Nanobody design against the PTS system lactose-specific EIIA component

The target is the PTS system lactose-specific EIIA component from Bacillota: MTKDEITMLGFEIVAYAGEARSKLIEALEAAKKGDYDKAETLCQSANQSILEAHKAQTSLLQEEATGSDIAFSVTLMHGQDHLMTTLLLQDMMKHLIELYKRG

The starting nanobody, numbered sequentially along its chain, is: QVQLQESGGGLVQPGGSLTLSCAASGYIHLILIQGWFRQAPGKENEGVAAIDAGDGDTTYADSVKGRFTISRDNAKDTVYLRMNSLKPEDTAIYYCASEVLDEETGITKFYWGQGTQVTVSS

Folding the sequences together gives this model.
Amino acid sequence: MTKDEITMLGFEIVAYAGEARSKLIEALEAAKKGDYDKAETLCQSANQSILEAHKAQTSLLQEEATGSDIAFSVTLMHGQDHLMTTLLLQDMMKHLIELYKRG
Amino acid sequence: QVQLQESGGGLVQPGGSLTLSCAASGYIHLILIQGWFRQAPGKENEGVAAIDAGDGDTTYADSVKGRFTISRDNAKDTVYLRMNSLKPEDTAIYYCASEVLDEETGITKFYWGQGTQVTVSS
């Protein structure tokens, strides 16, 4: 894959991981206000956005598996960072929402 | 809260041209990356073009290179997609997208526009 192709995949990962992160943060705001049904719906919607980020990432993995050279891209690194930190936030959501329920 | 609104879509003949625009409104802190996605009927959403708001560096999908140009108005938070030599396979809903840093919270958020239809047919 060329640098442009890798960078566009990076932009796609940024978009879907960013969308998921935005939904997770909104879920926390809903939980803070006591609207736990909205928080759960937003968490479920974020899972769909993460699935889309994985689809974009899969295209990169498939290309690498063919033995193709993969150019370096800062945008791809940015996208991977967003995806990984969003997955961490996703893992923490149940705990964070439970904390709001106790408060 | 940032809202993105696309305009400029429509029906055009093969070989024709359109320019899409995306106006950002609301409280805008620091835009990091802006770009365009498209979704053709029965297909997945795909990235078309992106621009780094800091240095202006541009990136294009291979399917549109040489035909599409992304640009920003430096005085406004408006991004454009100039589409030349349009083909029937360019028919899709085109979405503006922006990654924004909220300087008050330090949180990066991603915003999508509502989409604008581009149809290329005889």

All structures and binding effects here are computed predictions that would need testing by experiment.

Round 1 makes the edit T108→E in the binder's CDR3, which is computed to be neutral. The threonine only grazes target R21 and H82, whereas the glutamate lies against H82 and hydrogen-bonds to it. Binder N45 loses its hydrogen bond to target Y16, possibly offsetting the gain. The starting design remains the reference, the best design so far.

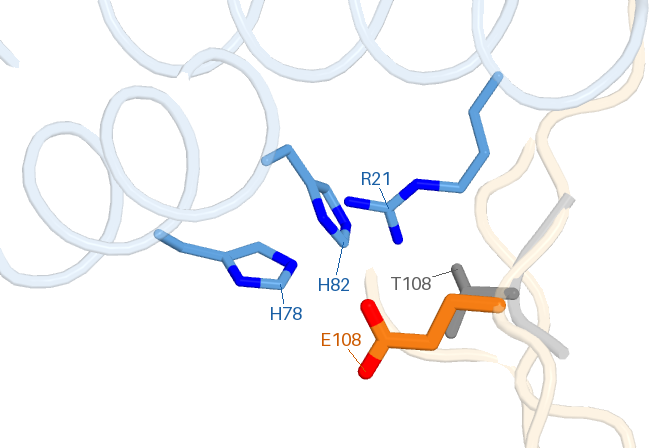
T108→E beside target R21, H78 and H82, with the old side chain gray, the new one orange and target residues blue. In every panel, a dashed line is a polar contact in that particular model; the description keeps to bonds found in a majority of the models.

Round 2 tries G35→S/T59→I/E99→M/F110→D, and the set is computed to be strongly unfavorable. No reliable pose emerges. In the reference, binder E99 hydrogen-bonds to target H78 and H82, and binder F110 covers target F11, V14, A15 and G18. Removing those bonds and putting a charge on a nonpolar patch are both plausible costs.

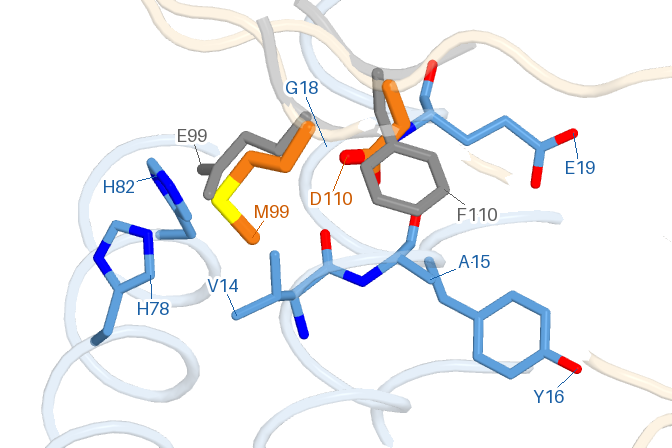
F110→D and E99→M, laid onto the earlier design's pose, near target V14, A15, G18, H78 and H82.

In round 3, I33→L/Q34→S/K109→V is computed to make little difference and is dropped. Binder residue 33 trades packing against target F11 for glancing contact with F11, T75 and H78. Binder residues 34 and 109 still only brush target F11 and S22, respectively.

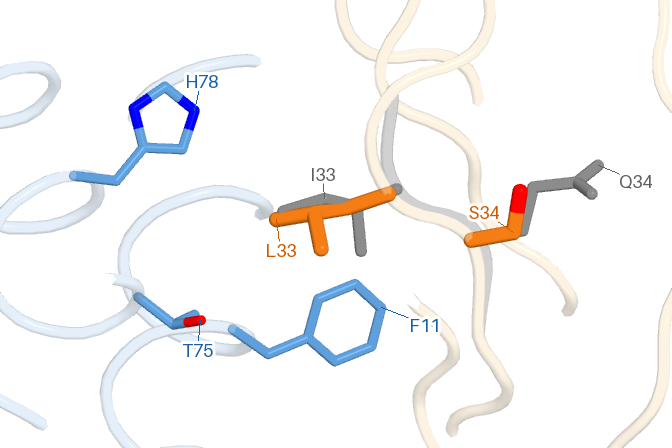
I33→L and Q34→S near target F11, T75 and H78.

Round 4 pairs Q34→S/F110→A, which is computed to be favorable and becomes the reference. The alanine gives up target F11 and V14 but keeps A15 and G18, and forms a backbone-to-backbone hydrogen bond with G18. Binder T108 gains hydrogen bonds to target R21 and H82, while binder G47 loses its bond to target E12. A smaller residue 110 may let CDR3 settle closer to the helix, although the edits are not separated.

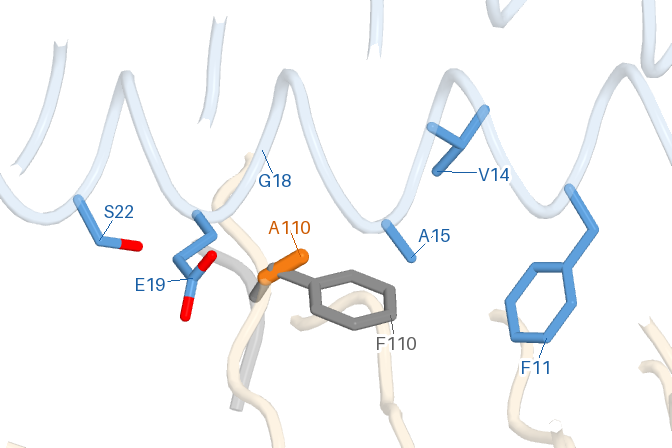
F110→A among target F11, V14, A15, G18 and S22.

Round 5, S34→E/T59→R/K109→T/A110→L, is computed to be highly unfavorable. The complex cannot be modelled with confidence. Leucine may crowd the close approach to target G18, and arginine may fit poorly where binder T59 meets target D4, T7 and M8.

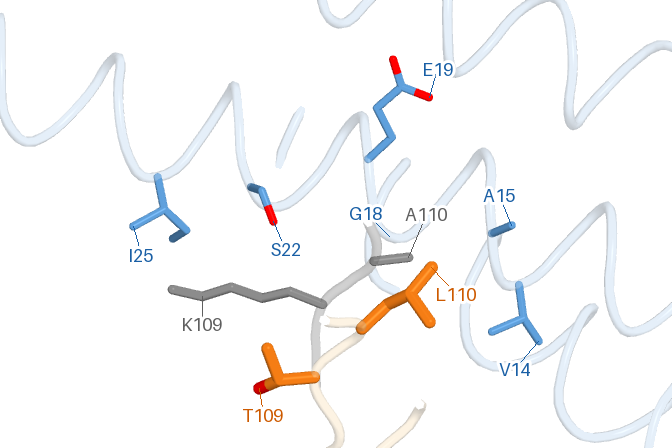
A110→L and K109→T near target A15, G18, S22 and I25.

Round 6 tests K109→V alone. It is computed to be favorable and joins the reference. The lysine rests on target S22 and I25, the valine on R21 and S22, and binder T108 loses its hydrogen bond to target H82. Removing a positive charge near R21 may help. The same edit was part of the neutral round 3, so its value may depend on the surrounding residues.

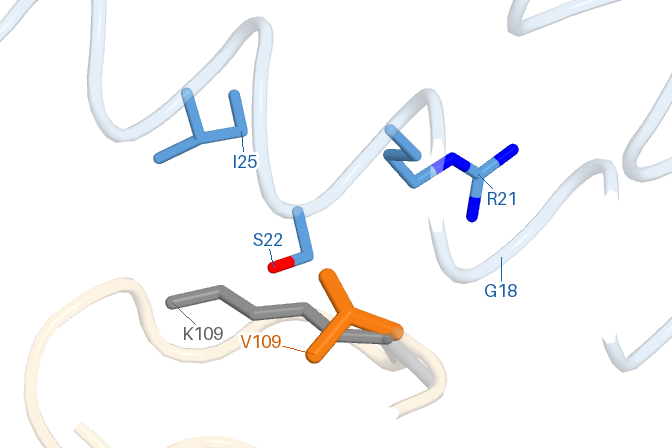
K109→V beside target G18, R21, S22 and I25.

For round 7, T59→I/E99→Q/T108→I is computed to be very unfavorable, with no dependable pose. Both threonines lose their hydroxyls, and binder residue 99 loses its charge beside target H78 and H82. The cause is unresolved, since round 2 also changed 59 and 99 together.

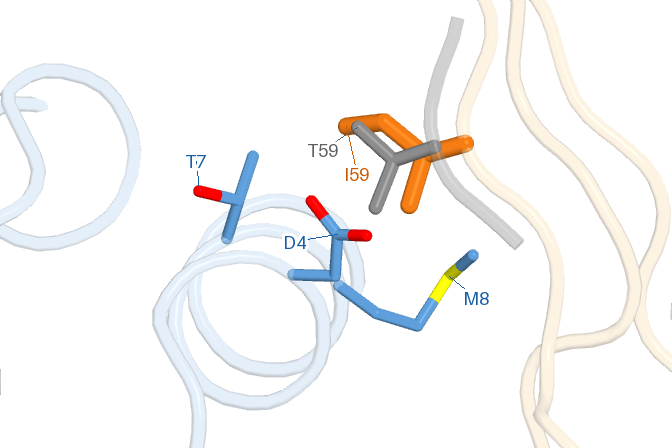
T59→I beside target D4, T7 and M8.

Round 8 makes the single edit A97→K, computed to be strongly unfavorable. The alanine sits just within reach of target F11 and A15, and the variant has no trustworthy placement. A long, charged side chain probably cannot be accommodated in this nonpolar space.

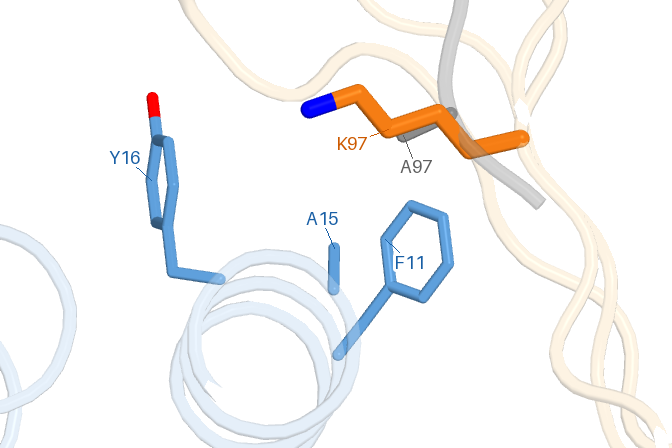
A97→K near target F11, A15 and Y16.

In round 9, V100→I is computed to be neutral and is not kept. Neither side chain makes lasting contact with the target, which fits the result.

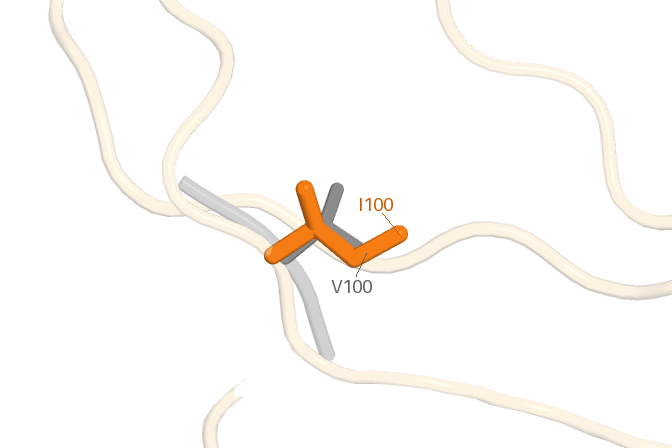
V100→I, with no target residue close enough to draw.

Round 10 isolates I33→L, and predicted binding is essentially unchanged. Leucine keeps the contact with target F11 and adds V14, but the extra reach brings no clear benefit, so the reference stands.

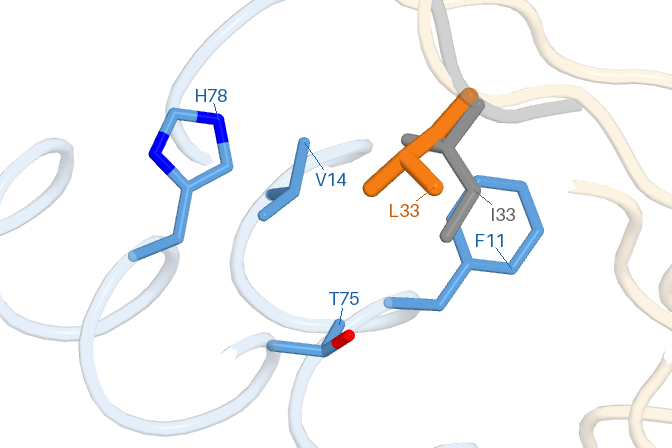
I33→L near target F11, V14, T75 and H78.

Round 11 combines S34→N/G35→A/I107→M/T108→V and is computed to be highly unfavorable. No convincing pose is found. In the reference, binder S34 and G35 skim target F11, binder I107 rests on target I25, and binder T108 meets target R21 and H82. Added bulk near F11 or lost polarity near H82 could contribute.

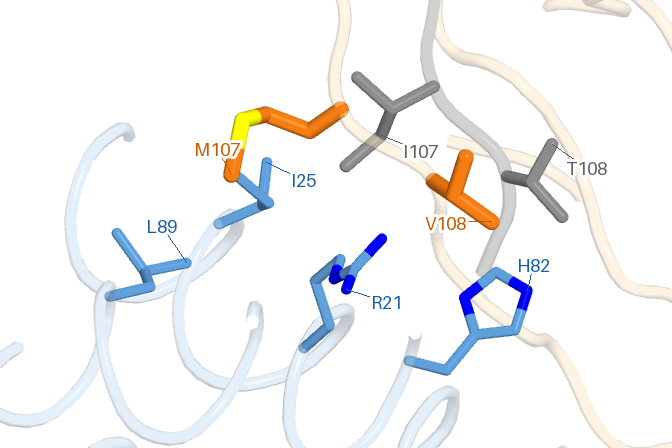
T108→V and I107→M near target R21, I25, H82 and L89.

In round 12, E99→D/V109→K/A110→F is computed to be strongly unfavorable. The shorter aspartate keeps its hydrogen bond to target H82 but no longer reaches H78. The lysine makes no steady contact, and the phenylalanine regains target F11 and V14 while losing the backbone bond to G18. Because earlier retained edits are also reversed, the shorter acid cannot take all the blame.

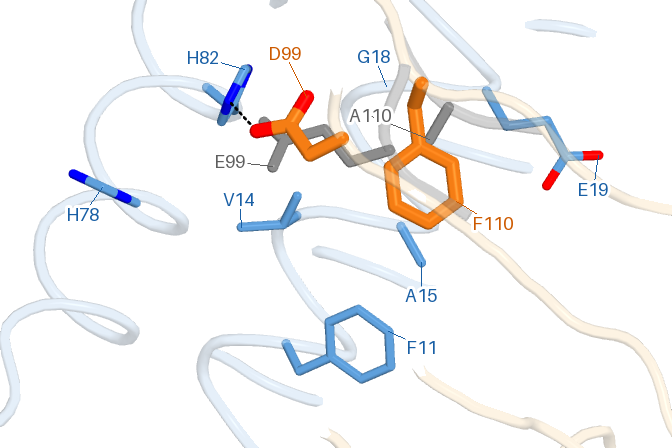
A110→F and E99→D among target F11, V14, G18, H78 and H82.

Round 13 brings S34→T/A97→L/A110→V/Y111→T, computed to be very unfavorable. Leucine now presses on target F11 and A15, but valine loses A15 and the backbone bond to G18. Binder residues 109 and 111 both stop packing against target S22. Added bulk at 97 and 110 may lift CDR3 away from the helix.

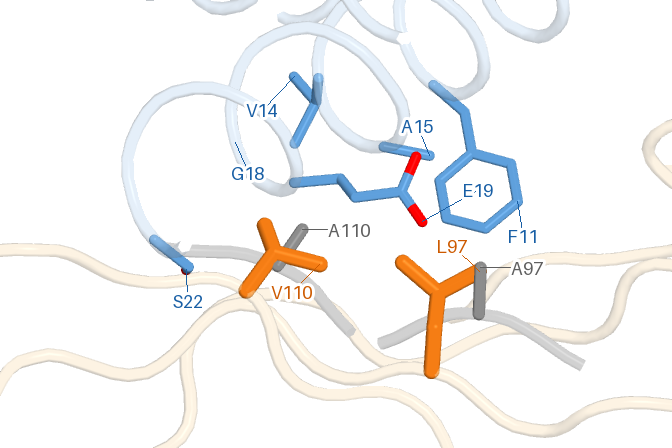
A110→V and A97→L near target F11, A15, G18 and S22.

Round 14, I33→F/G35→Y/I107→L/V109→L, is computed to be unfavorable. The tyrosine gains contact with target F11 and A15, yet binder F37, T59 and E99 lose packing against target F11, T7 and H78, respectively, and binder residue 109 lets go of target S22. The new rings may displace existing contacts.

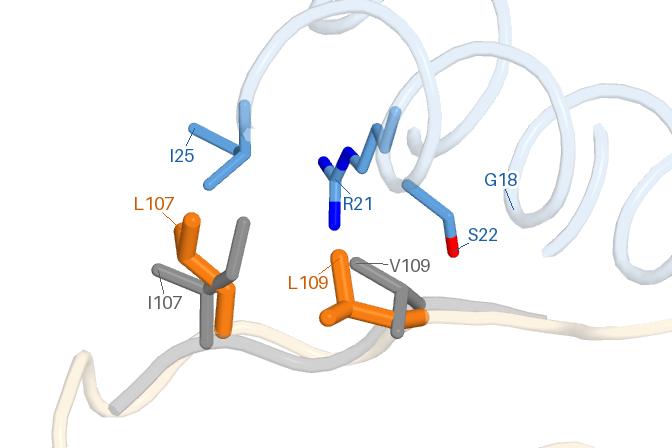
V109→L and I107→L beside target G18, R21, S22 and I25.

In round 15, S34→R/E99→L/T108→R is computed to be highly unfavorable, and the binding geometry is uncertain. Leucine cannot reproduce the glutamate's hydrogen bonds to target H78 and H82, and arginine at 108 may be repelled by target R21.

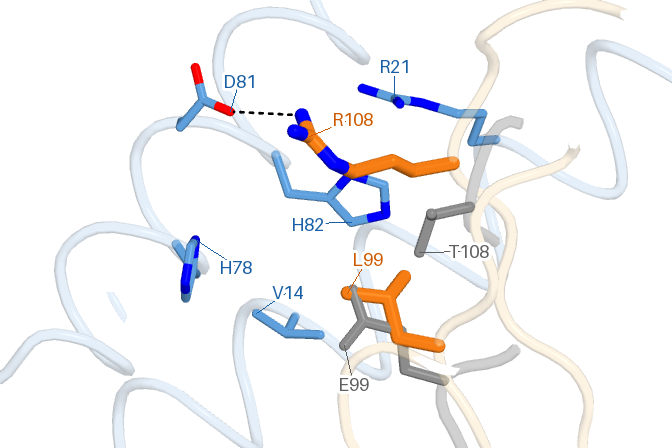
E99→L and T108→R near target V14, R21, H78, D81 and H82.

Round 16 tests A110→V by itself, and the edit is computed to be unfavorable. Valine retains the backbone bond to target G18 and adds contact with V14 and a backbone bond to S22. These contacts do not explain the loss, but the comparison directly favors alanine.

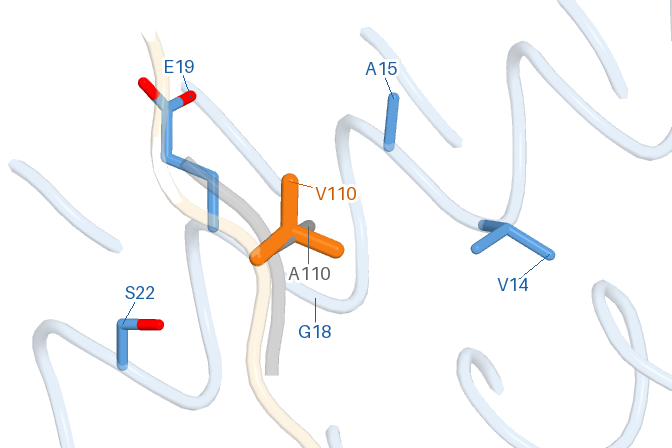
A110→V beside target V14, A15, G18, E19 and S22.

Round 17 tries S34→D/A50→S/E99→N/T105→N, a set computed to be strongly unfavorable. Binder N99 merely grazes target V14, with no bonds to H78 or H82. That loss is a likely contributor, though the more polar binder residues 34 and 50 may also suit target F11 poorly. Binder N105 only brushes target I25.

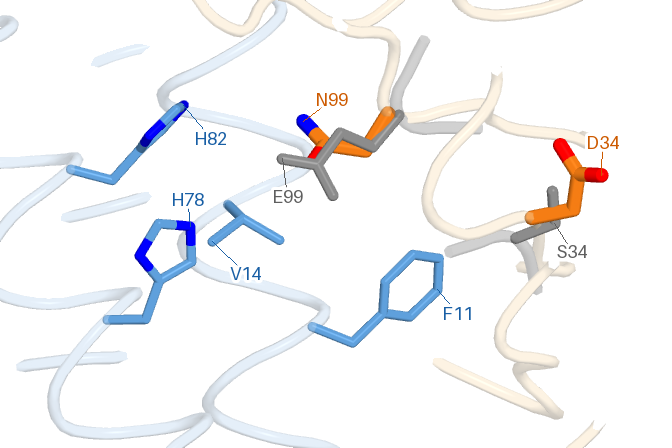
E99→N and S34→D near target F11, V14, H78 and H82.

In round 18, I33→L/D52→N/T108→E is computed to be favorable and replaces the round 6 design as the reference. Leucine adds target V14 to its F11 contact. Glutamate exchanges a backbone bond to target R21 for a hydrogen bond to H82, and binder residue 52 has no steady contact either way. I33→L and T108→E were each neutral alone, so the gain may come from D52→N, the combination or the changed background.

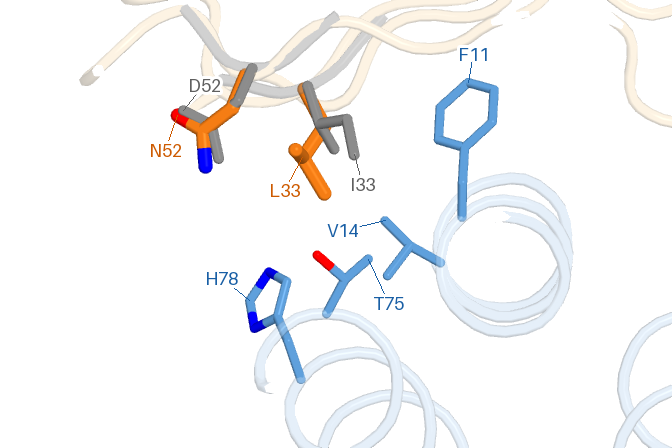
I33→L and D52→N with target F11, V14, T75 and H78.

Round 19 makes L30→R/A53→V/D55→N/E108→D, which is computed to be favorable and is kept. Aspartate holds the hydrogen bond to target H82 and restores the backbone bond to R21, while the other edited residues have no lasting target contact. Binder E44 gains a salt bridge to target K55 and binder F37 reaches target Y16, though binder I107 loses target I25. The shorter acid may seat the loop better, but it is not tested alone.

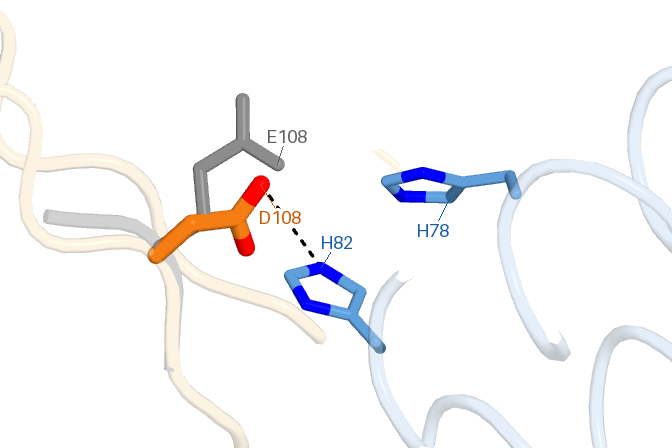
E108→D beside target H78 and H82.

The round 19 design is the best overall, with a confidently modelled interface and predicted binding far more favorable than at the start: QVQLQESGGGLVQPGGSLTLSCAASGYIHRILLSGWFRQAPGKENEGVAAINVGNGDTTYADSVKGRFTISRDNAKDTVYLRMNSLKPEDTAIYYCASEVLDEETGIDVAYWGQGTQVTVSS

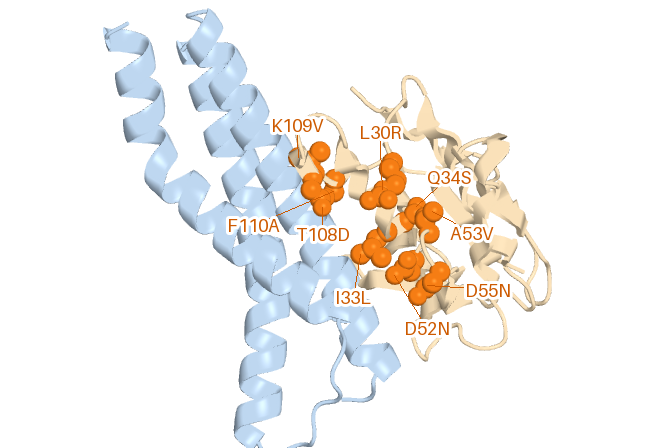
The whole final complex, with the target pale blue, the binder pale orange and side chains that differ from the start as orange spheres.

The predictions favor a binder that covers the target's helical face around F11, V14, A15 and Y16 with nonpolar side chains, here binder L33, F37, A50 and W112. Around that patch, binder N45 and G47 hydrogen-bond to target Y16 and E12, binder T59 rests on target D4, T7 and M8, and binder K65 and E44 form salt bridges with target D4 and K55.

In CDR3, they favor glutamate at 99 to span target H78 and H82, a short acid at 108 beside H82, valine at 109 against target R21 and S22, and alanine at 110, where the backbone meets target G18. Single edits support the choices at 109 and 110. Those at 99 and 108 rest on combined edits, although every variant that replaces E99 is computed to be strongly unfavorable.

The predictions argue against lysine at binder position 97 and side chains larger than alanine at 110. Less directly, they discourage enlarging binder G35 or replacing T59. Extra contact from a bigger side chain often brings no predicted gain on this target, which appears to suit a loop that lies close to the helix and keeps its hydrogen bonds to the histidines.